Design review of a minibinder against a Bacillales DUF1572 protein

The target is a DUF1572 domain-containing protein from Bacillales. Its site is mostly helical, with hydrophobic side chains and glycines interspersed among polar and charged residues.

Target sequence: MILIKKAMLDNMAKIKKQGDGTLAQLSEAQLLWQPDQNSNSIEILVKHLEGNIRSRSTDFLTTDGEKANRVRDDEFRSDYASKEAIIACWEAAWRQFFAQVNNLSDDDFDREVSLKGATLSVTEALVTQIVHYSGHIGQMMYIGKLVMQDDWQTLSIPKVQ

Starting minibinder, 67 residues: LDLDASGDLTRNELAVLFAIDFYDNYIMGAVENGDPEIVFDNPEDDFTERLDDLLAAYDAGELDASQ

Structure prediction before any mutation:
């Protein structure tokens, strides 16, 4: 449905902007910081998001969303990346996800796809991706608020009246 | 976006609206409230279970705007 595609793209743009704002206001050291030994850094969250998007989007309509050649454990290891590299990874991942949705025809939204051997509609598969990535953006925002404390609201979003 | 007209929604439209609501209210609420147990839980699994329940009720004709 044309309205479904637009609603997804608008929502994707909305959640991406929250991640954009988080990445922009944090230093490289803060992007690499892990809140505790059981929590991922923002760098790691970005790596994982990119790996998931690439796995799900590649040949989306014709192959399983979990690719056999995906090395998921590598997504959860720090590369000690520069801030510039983290942002480039983020932007490349979102370009691929926007392309995954933009390349679909109206008829495609009613088709079925496979994910880890289970059958889902295209629409169901896409909304689980959106929710998965929005959850990680929520985690990124939480880490940013924790690190920035009171400065988070003052530095990132100017008051409107 | 109108649950009052849920009988007029397709299955796919309902899934999309539910995902938007889940982000706006569940995920962002947890971030706003500073609730790390919810923020760092596995939101995709929780969403998937709740979506499956919702779609099953839709398929059975059991949804209405009052519930």
């Amino acid at each position: 449905m044309i309205l479904i595609k637009k609603a997804m793209l608008d929502n994707m743009a909305k959640i991406k902007k929250q991640g954009d704002g988080t990445l922009a206001q944090l230093s490289e050291a803060q992007l690499l910081w892990q809140p505790d030994q059981n929590s991922n850094s923002i760098e790691i969250l970005v790596k994982h998001l990119e790996g998931n998007i690439r796995s799900r989007s590649t040949d989306f309509l014709t192959t399983d969303g979990e690719k056999a050649n995906r090395v998921r454990d590598d997504e959860f290891r720090s590369d000690y990346a520069s801030k510039e590299a983290i942002i480039a990874c983020w932007e490349a991942a979102w370009r691929q996800f926007f392309a995954q949705v933009n390349n679909l025809s109206d008829d495609d939204f009613d088709r079925e796809v496979s994910l880890k051997g289970a059958t889902l509609s295209v629409t169901e598969a896409l909304v689980t991706q959106i929710v998965h990535y929005s959850g990680h953006i929520g985690q990124m925002m939480y880490i940013g608020k924790l690190v920035m404390q009171d400065d988070w609201q003052t530095l990132s979003i100017p008051k409107v009246q | 976006l109108d649950l009052d007209a849920s009988g007029d929604l397709t299955r796919n439209e309902l899934a999309v609206l539910f995902a938007i609501d889940f982000y706006d209210n569940y995920i962002m609420g947890a971030v706003e409230n500073g609730d790390p147990e919810i923020v760092f839980d596995n939101p995709e699994d929780d969403f998937t279970e709740r979506l499956d329940d919702l779609l099953a009720a839709y398929d059975a004709g059991e949804l209405d705007a009052s519930q």

All structures and binding outcomes here are computed predictions, not measurements. Each mutant is made from and compared with the current lead, initially the starting design. Substitutions are always in the binder and carry forward only when a mutant becomes the current lead.

1. Val31→Tyr/Val39→Leu alters a helix 1 valine lying against target Gly138 and a helix 2 valine against target Gln139 and Tyr142. Introducing the pair leaves predicted affinity about unchanged. Tyr31 reaches target Met141 and Tyr142 and hydrogen-bonds to Trp152, while Leu39 keeps the backbone hydrogen bond to target Gln139. This region seems to accommodate larger side chains without rewarding them.

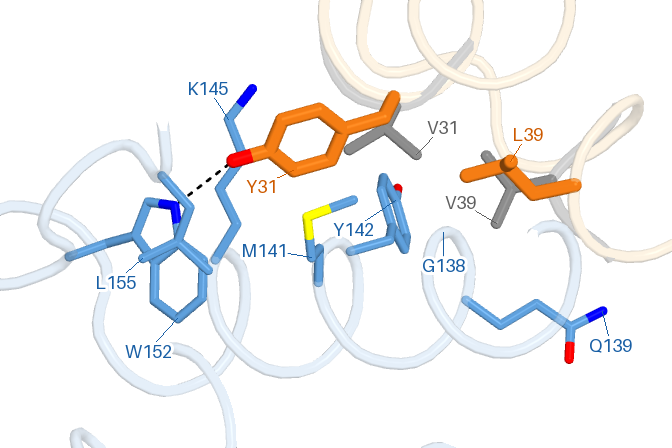
Val31→Tyr/Val39→Leu near target Met141, Tyr142 and Trp152, with old side chains gray, new ones orange and target residues blue. In every panel, a dashed line is a polar contact in that particular model; the text goes by what most predictions agree on, which may be fewer bonds.

2. Thr10→Pro/Ile20→Arg/Pro36→Ser changes a loop residue with no stable target contact, a helix 1 residue touching target Asn11, and a helix 2 residue touching target Tyr142. The variant is expected to keep roughly the affinity of the current lead. Ser36 still meets target Tyr142, whereas Arg20 only grazes target Asn11. A neutral total could conceal opposing effects.

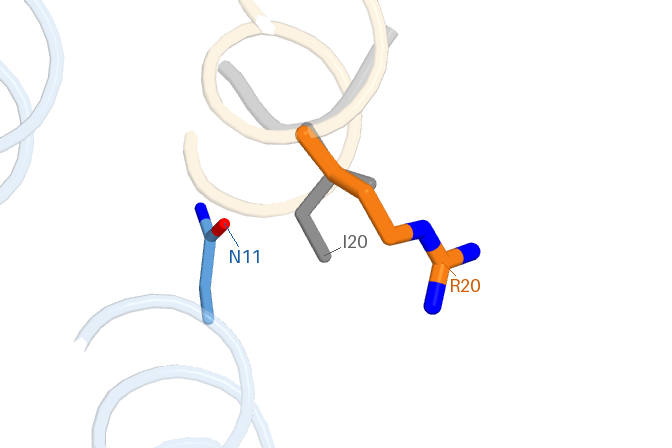
Ile20→Arg beside target Asn11.

3. Arg11→Asn/Phe22→Leu/Val31→Tyr replaces helix 1 residues that respectively form a salt bridge with target Glu124, cover target Val131 and rest on target Gly138. The computed verdict is strongly detrimental. No reliable bound arrangement emerges, so new contacts cannot be read. Since Tyr31 is tolerated in mutant 1, suspicion falls on the lost charge, the lost phenyl ring, or both.

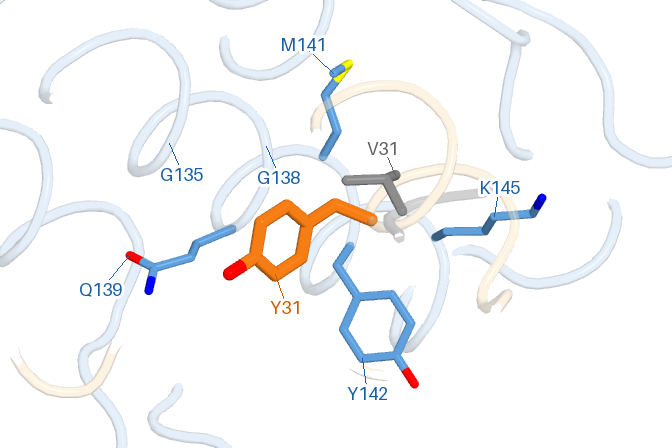
Val31→Tyr with target Gly138, Met141, Tyr142 and Lys145.

4. Asn12→Thr/Pro36→Tyr replaces a helix 1 asparagine that hydrogen-bonds to target Asp110 and the Phe109 backbone, and the proline against target Tyr142. Introducing both sharply decreases predicted affinity. Thr12 touches target Ile4 and Thr123 but makes neither hydrogen bond, while Tyr36 contacts target Tyr142 and bonds to target Ser39. Threonine probably cannot stand in for the longer amide, although the bulky tyrosine may contribute.

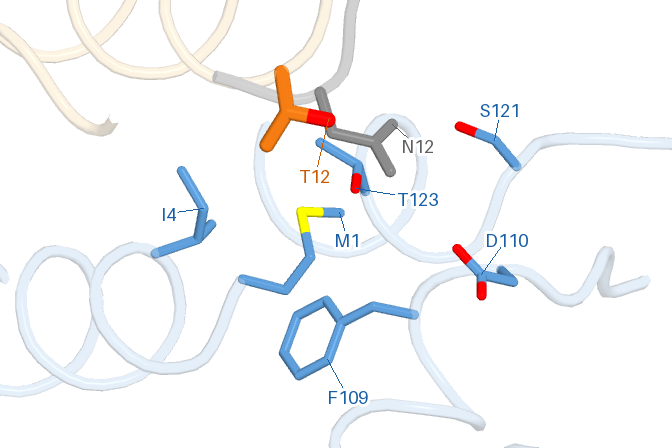
Asn12→Thr with target Ile4, Phe109, Asp110 and Thr123.

5. Glu13→Arg/Val16→Leu/Leu55→Ile changes two helix 1 residues on target Ile4, the valine also touching target Met8, and a helix 3 leucine against target Glu124. The variant is predicted to lose affinity. Arg13 stays on target Ile4 and Leu16 extends to target Ala7 and Val127, but Ile55 loses steady contact. Crowding, charge reversal or the lost leucine packing could each be responsible.

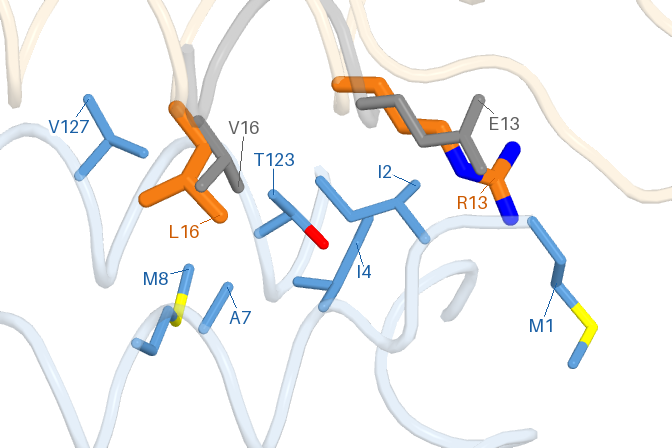
Val16→Leu and Glu13→Arg with target Ile4, Ala7, Met8 and Val127.

6. Ala15→Ile/Pro43→Phe/Glu44→Asp involves a helix 1 alanine grazing target Val127, a helix 3 proline grazing target Val131 and Gly135, and a glutamate paired with target Arg56 and His132. The modelled verdict is inconsequential. Ile15 packs against target Thr123 and Val127, and Phe43 against target His132, Gly135 and His136. The shorter Asp44 keeps target His132, but the salt bridges to target Arg56 and Glu124 disappear. Added packing may offset these polar losses.

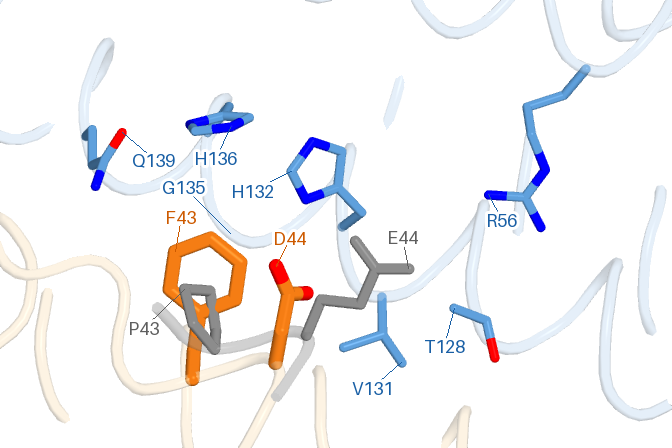
Glu44→Asp and Pro43→Phe with target Arg56, His132, Gly135 and His136.

7. Ala19→Met/Tyr23→Ile lies in helix 1, where the alanine touches target Val127 and the tyrosine touches target Lys14, Ile15 and Ser134. Introducing the pair increases predicted affinity, and this mutant becomes the current lead. Met19 spans target Asn11, Val127 and Ile130, while Ile23 sits on target Val131 and Ser134. Methionine plausibly fills space that alanine leaves empty, with isoleucine making room one turn away, but neither substitution is tested alone.

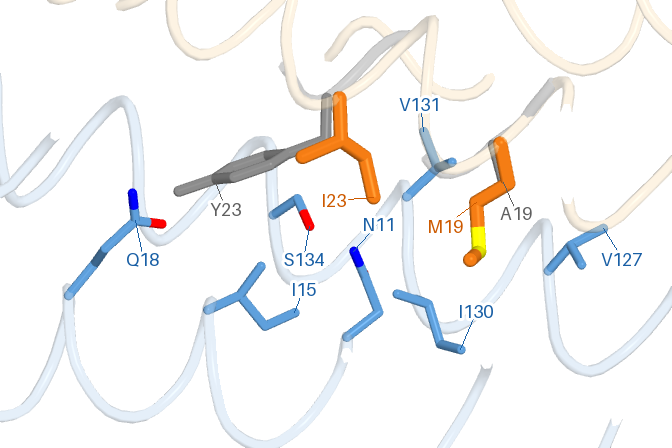
Tyr23→Ile and Ala19→Met with target Asn11, Val127, Ile130, Val131 and Ser134.

8. Arg11→Asn/Glu13→Phe/Met19→Ile replaces the partner of target Glu124, a glutamate now hydrogen-bonded to the target's Ile2 backbone, and the methionine reaching target Ile130. The variant is expected to lose much of its affinity. The binder cannot be placed with confidence, so contacts offer no explanation. Arg11→Asn is shared with mutant 3, which makes it a suspect without isolating it.

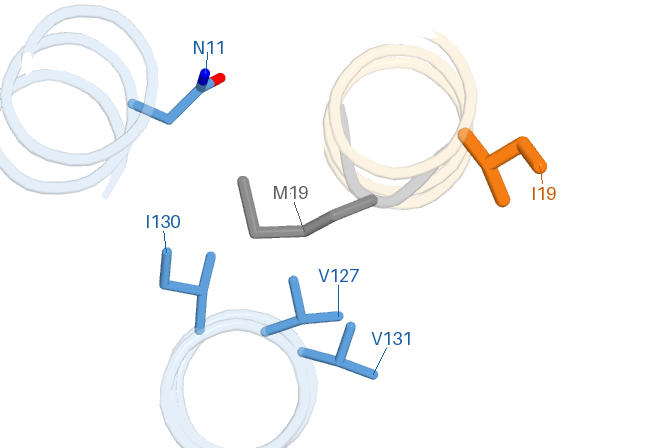
Met19→Ile with target Asn11, Val127, Ile130 and Val131.

9. Pro36→Ser changes a helix 2 proline that only brushes target Tyr142 in the current lead. The predicted verdict is beneficial, and this mutant becomes the current lead. Ser36 settles against that tyrosine, perhaps because a less constrained backbone fits it better. In mutant 2, the accompanying substitutions or the different background may mask this benefit.

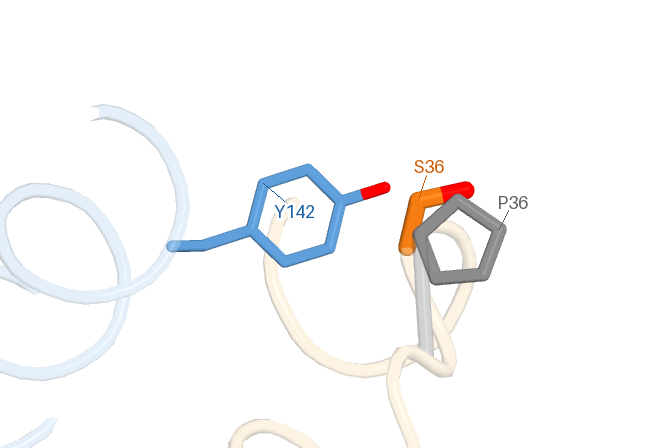
Pro36→Ser beside target Tyr142.

10. Glu13→Gly/Phe47→His replaces the glutamate on target Met1, Ile2 and Ile4 and a helix 3 ring covering target Val127, Thr128 and Val131. Introducing both greatly decreases predicted affinity. The binder shifts, Gly13 makes no lasting contact, and His47 hardly reaches target Val131. Polar histidine likely suits the valines poorly, and glycine may weaken helix 1 as well as removing a side chain.

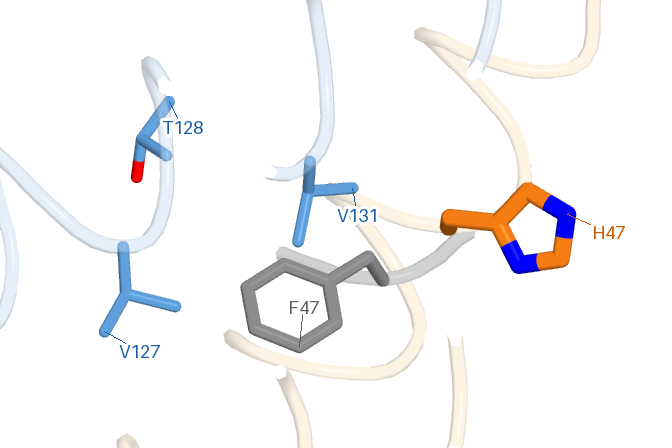
Phe47→His with target Val127, Thr128 and Val131.

11. Asn33→Arg/Pro43→Tyr/Thr48→Arg changes a helix 1 residue with no steady partner, the proline skimming target Val131 and Gly135, and a helix 3 threonine skimming target Thr128. The variant is predicted to bind about as well as the current lead. Tyr43 rests on target Gly135 and Arg48 on target Leu120 and Thr128, while Arg33 remains unengaged. The contacts do not explain why the added packing brings no gain.

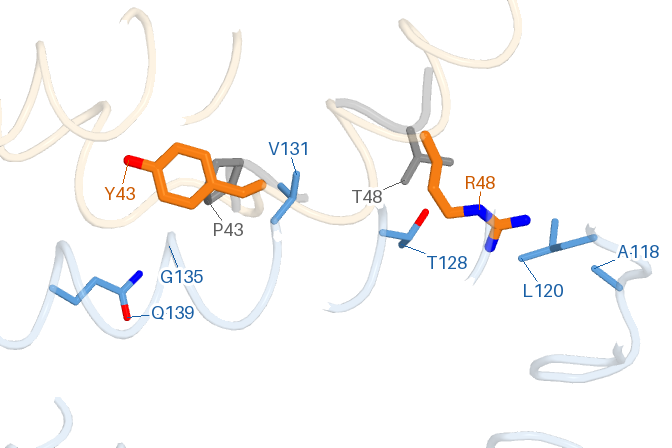
Thr48→Arg and Pro43→Tyr with target Leu120, Thr128 and Gly135.

12. Arg11→Tyr replaces only the arginine that forms a salt bridge with target Glu124. The computed verdict is detrimental. Tyr11 hydrogen-bonds to that glutamate, and binder Asp52 now lies close to the same negative charge. A neutral side chain apparently cannot replace the cation, an inference consistent with both Asn11 mutants.

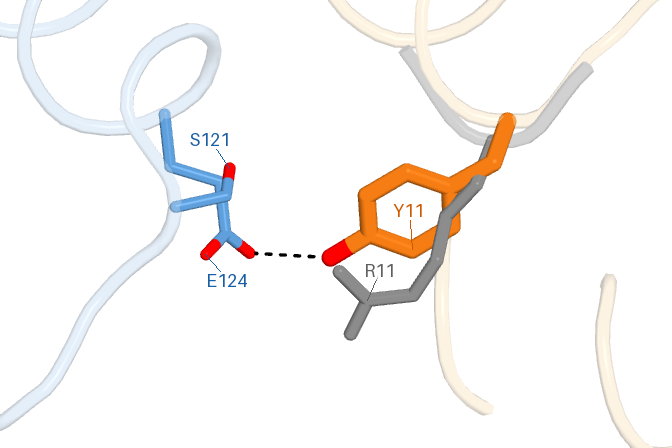
Arg11→Tyr with target Ser121 and Glu124.

13. Thr10→Pro affects the loop just before helix 1, where threonine has no stable target contact. Introducing it leaves predicted affinity essentially unchanged. Proline finds no partner either, so this position probably contributes little to the interface.

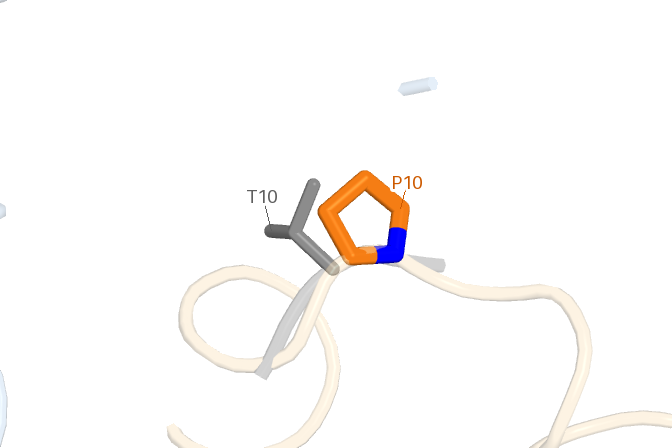
Thr10→Pro, with no target residue close enough to be drawn.

14. Asp24→Asn/Thr48→Arg/Gln67→Asn changes a helix 1 aspartate salt-bridged to target Lys14, the threonine grazing target Thr128, and the unengaged final residue. The variant is predicted to gain affinity and becomes the current lead. Arg48 lies along target Leu120 and Thr128, Asn24 only brushes target Lys14, and Asn67 stays free. Binder Ile20 also regains target Asn11, and Ile23 adds target Ile15 and Ile130. Better packing may outweigh the lost salt bridge, but Arg48 brings no net gain in mutant 11, so the credit belongs to the combination.

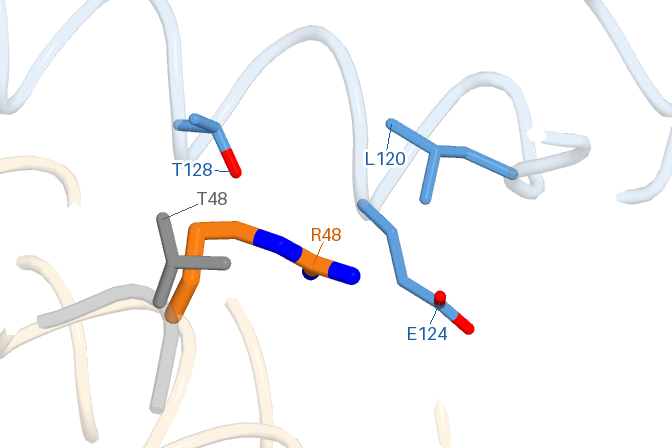
Thr48→Arg with target Leu120, Glu124 and Thr128.

15. Ile20→Arg/Pro43→Tyr replaces residues now packed against target Asn11 and Val131, respectively. The modelled verdict is detrimental. Arg20 keeps its partner, and Tyr43 adds hydrogen bonds to the target backbone at His132 and His136. However, binder Glu44 loses its salt bridge to target Arg56, and binder Ile23 and Met28 leave target Ile15. The new contacts may come at the expense of more useful ones.

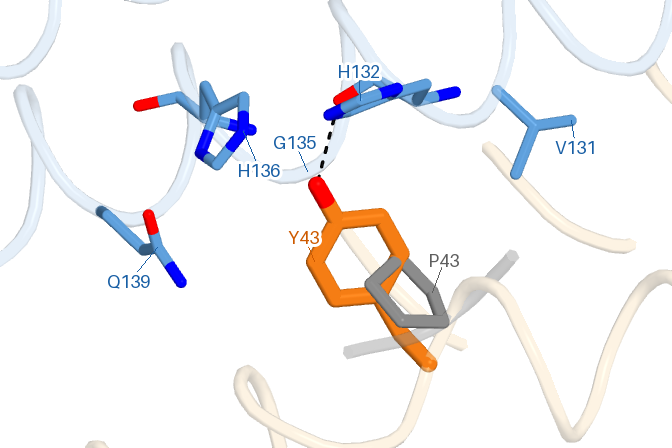
Pro43→Tyr with target Val131, His132, Gly135 and His136.

16. Asp8→Gly removes a loop side chain with no persistent target contact. Introducing it leaves modelled affinity about where it is. Gly8 also stays clear of the target, suggesting that the charge here is dispensable.

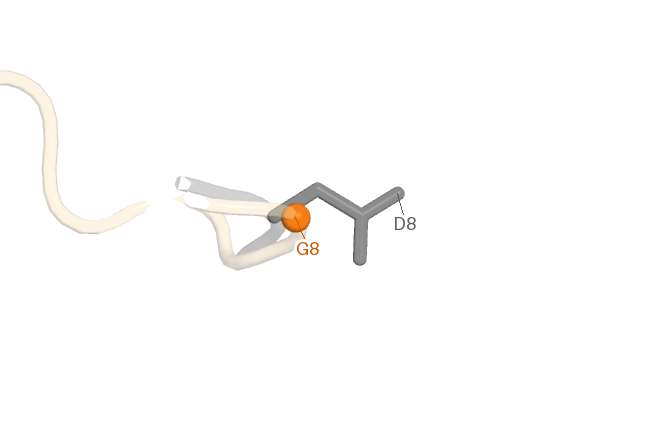
Asp8→Gly, with no target residue near enough to be shown.

17. Ala5→Pro/Ile20→Arg/Pro43→Tyr changes an unengaged loop alanine along with the residues on target Asn11 and Val131. The variant is expected to lose affinity. Pro5 stays free, Arg20 scarcely meets target Asn11, and Tyr43 repeats its backbone hydrogen bonds. As in mutant 15, binder Ile23 and Met28 lose target Ile15, pointing to disturbed helix 1 packing. Arg20 and Tyr43 each appear in an earlier neutral mutant, so neither can be blamed alone.

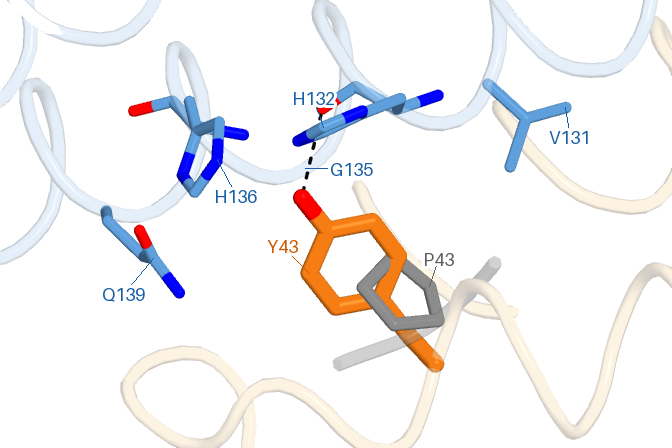
Pro43→Tyr near target Val131, His132, His136 and Gln139.

The best design overall is mutant 14, which carries Ala19→Met/Tyr23→Ile/Asp24→Asn/Pro36→Ser/Thr48→Arg/Gln67→Asn relative to the start. It is predicted to bind far better than the starting design, with a confidently modelled interface.

Final sequence: LDLDASGDLTRNELAVLFMIDFINNYIMGAVENGDSEIVFDNPEDDFRERLDDLLAAYDAGELDASN

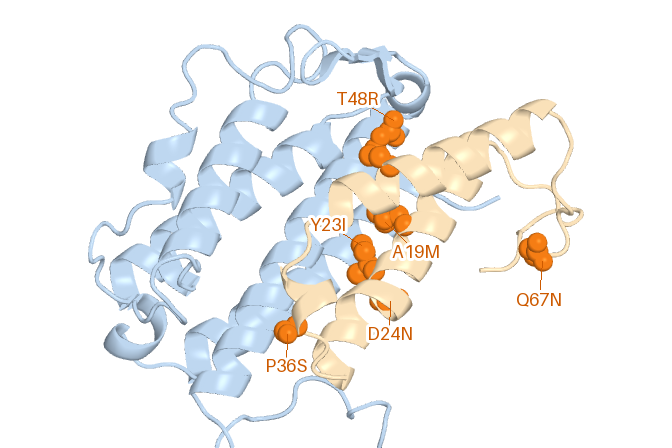
The final complex, with the target pale blue, the binder pale orange and side chains that differ from the start as orange spheres.

The predictions favor a hydrophobic core over target Val127, Ile130 and Val131, supplied by binder Met19 and Ile23 as a pair and by the rings of Phe22 and Phe47. Binder Val16, Ile20, Ile27, Met28 and Val31 extend that nonpolar face along helix 1. At target Tyr142, they favor serine over proline at binder position 36, alongside Val39 and Phe40. Binder Arg48 and a neutral Asn24 are favored as part of a combination.

Around this core, the predictions favor a positive charge at binder position 11 for target Glu124. With less direct evidence, they support an amide at 12 for target Asp110 and Thr123, and glutamate at 13 for the target's Ile2 backbone. Binder Glu44 reaches target Arg56 and His132, although aspartate is tolerated alongside added packing. They disfavor a neutral residue at 11, Arg20 together with Tyr43, and the combinations that shorten Asn12, replace Glu13 or remove either core phenylalanine. Substitutions at loop positions 8 and 10 make little predicted difference, and extra contacts alone do not reliably raise predicted affinity.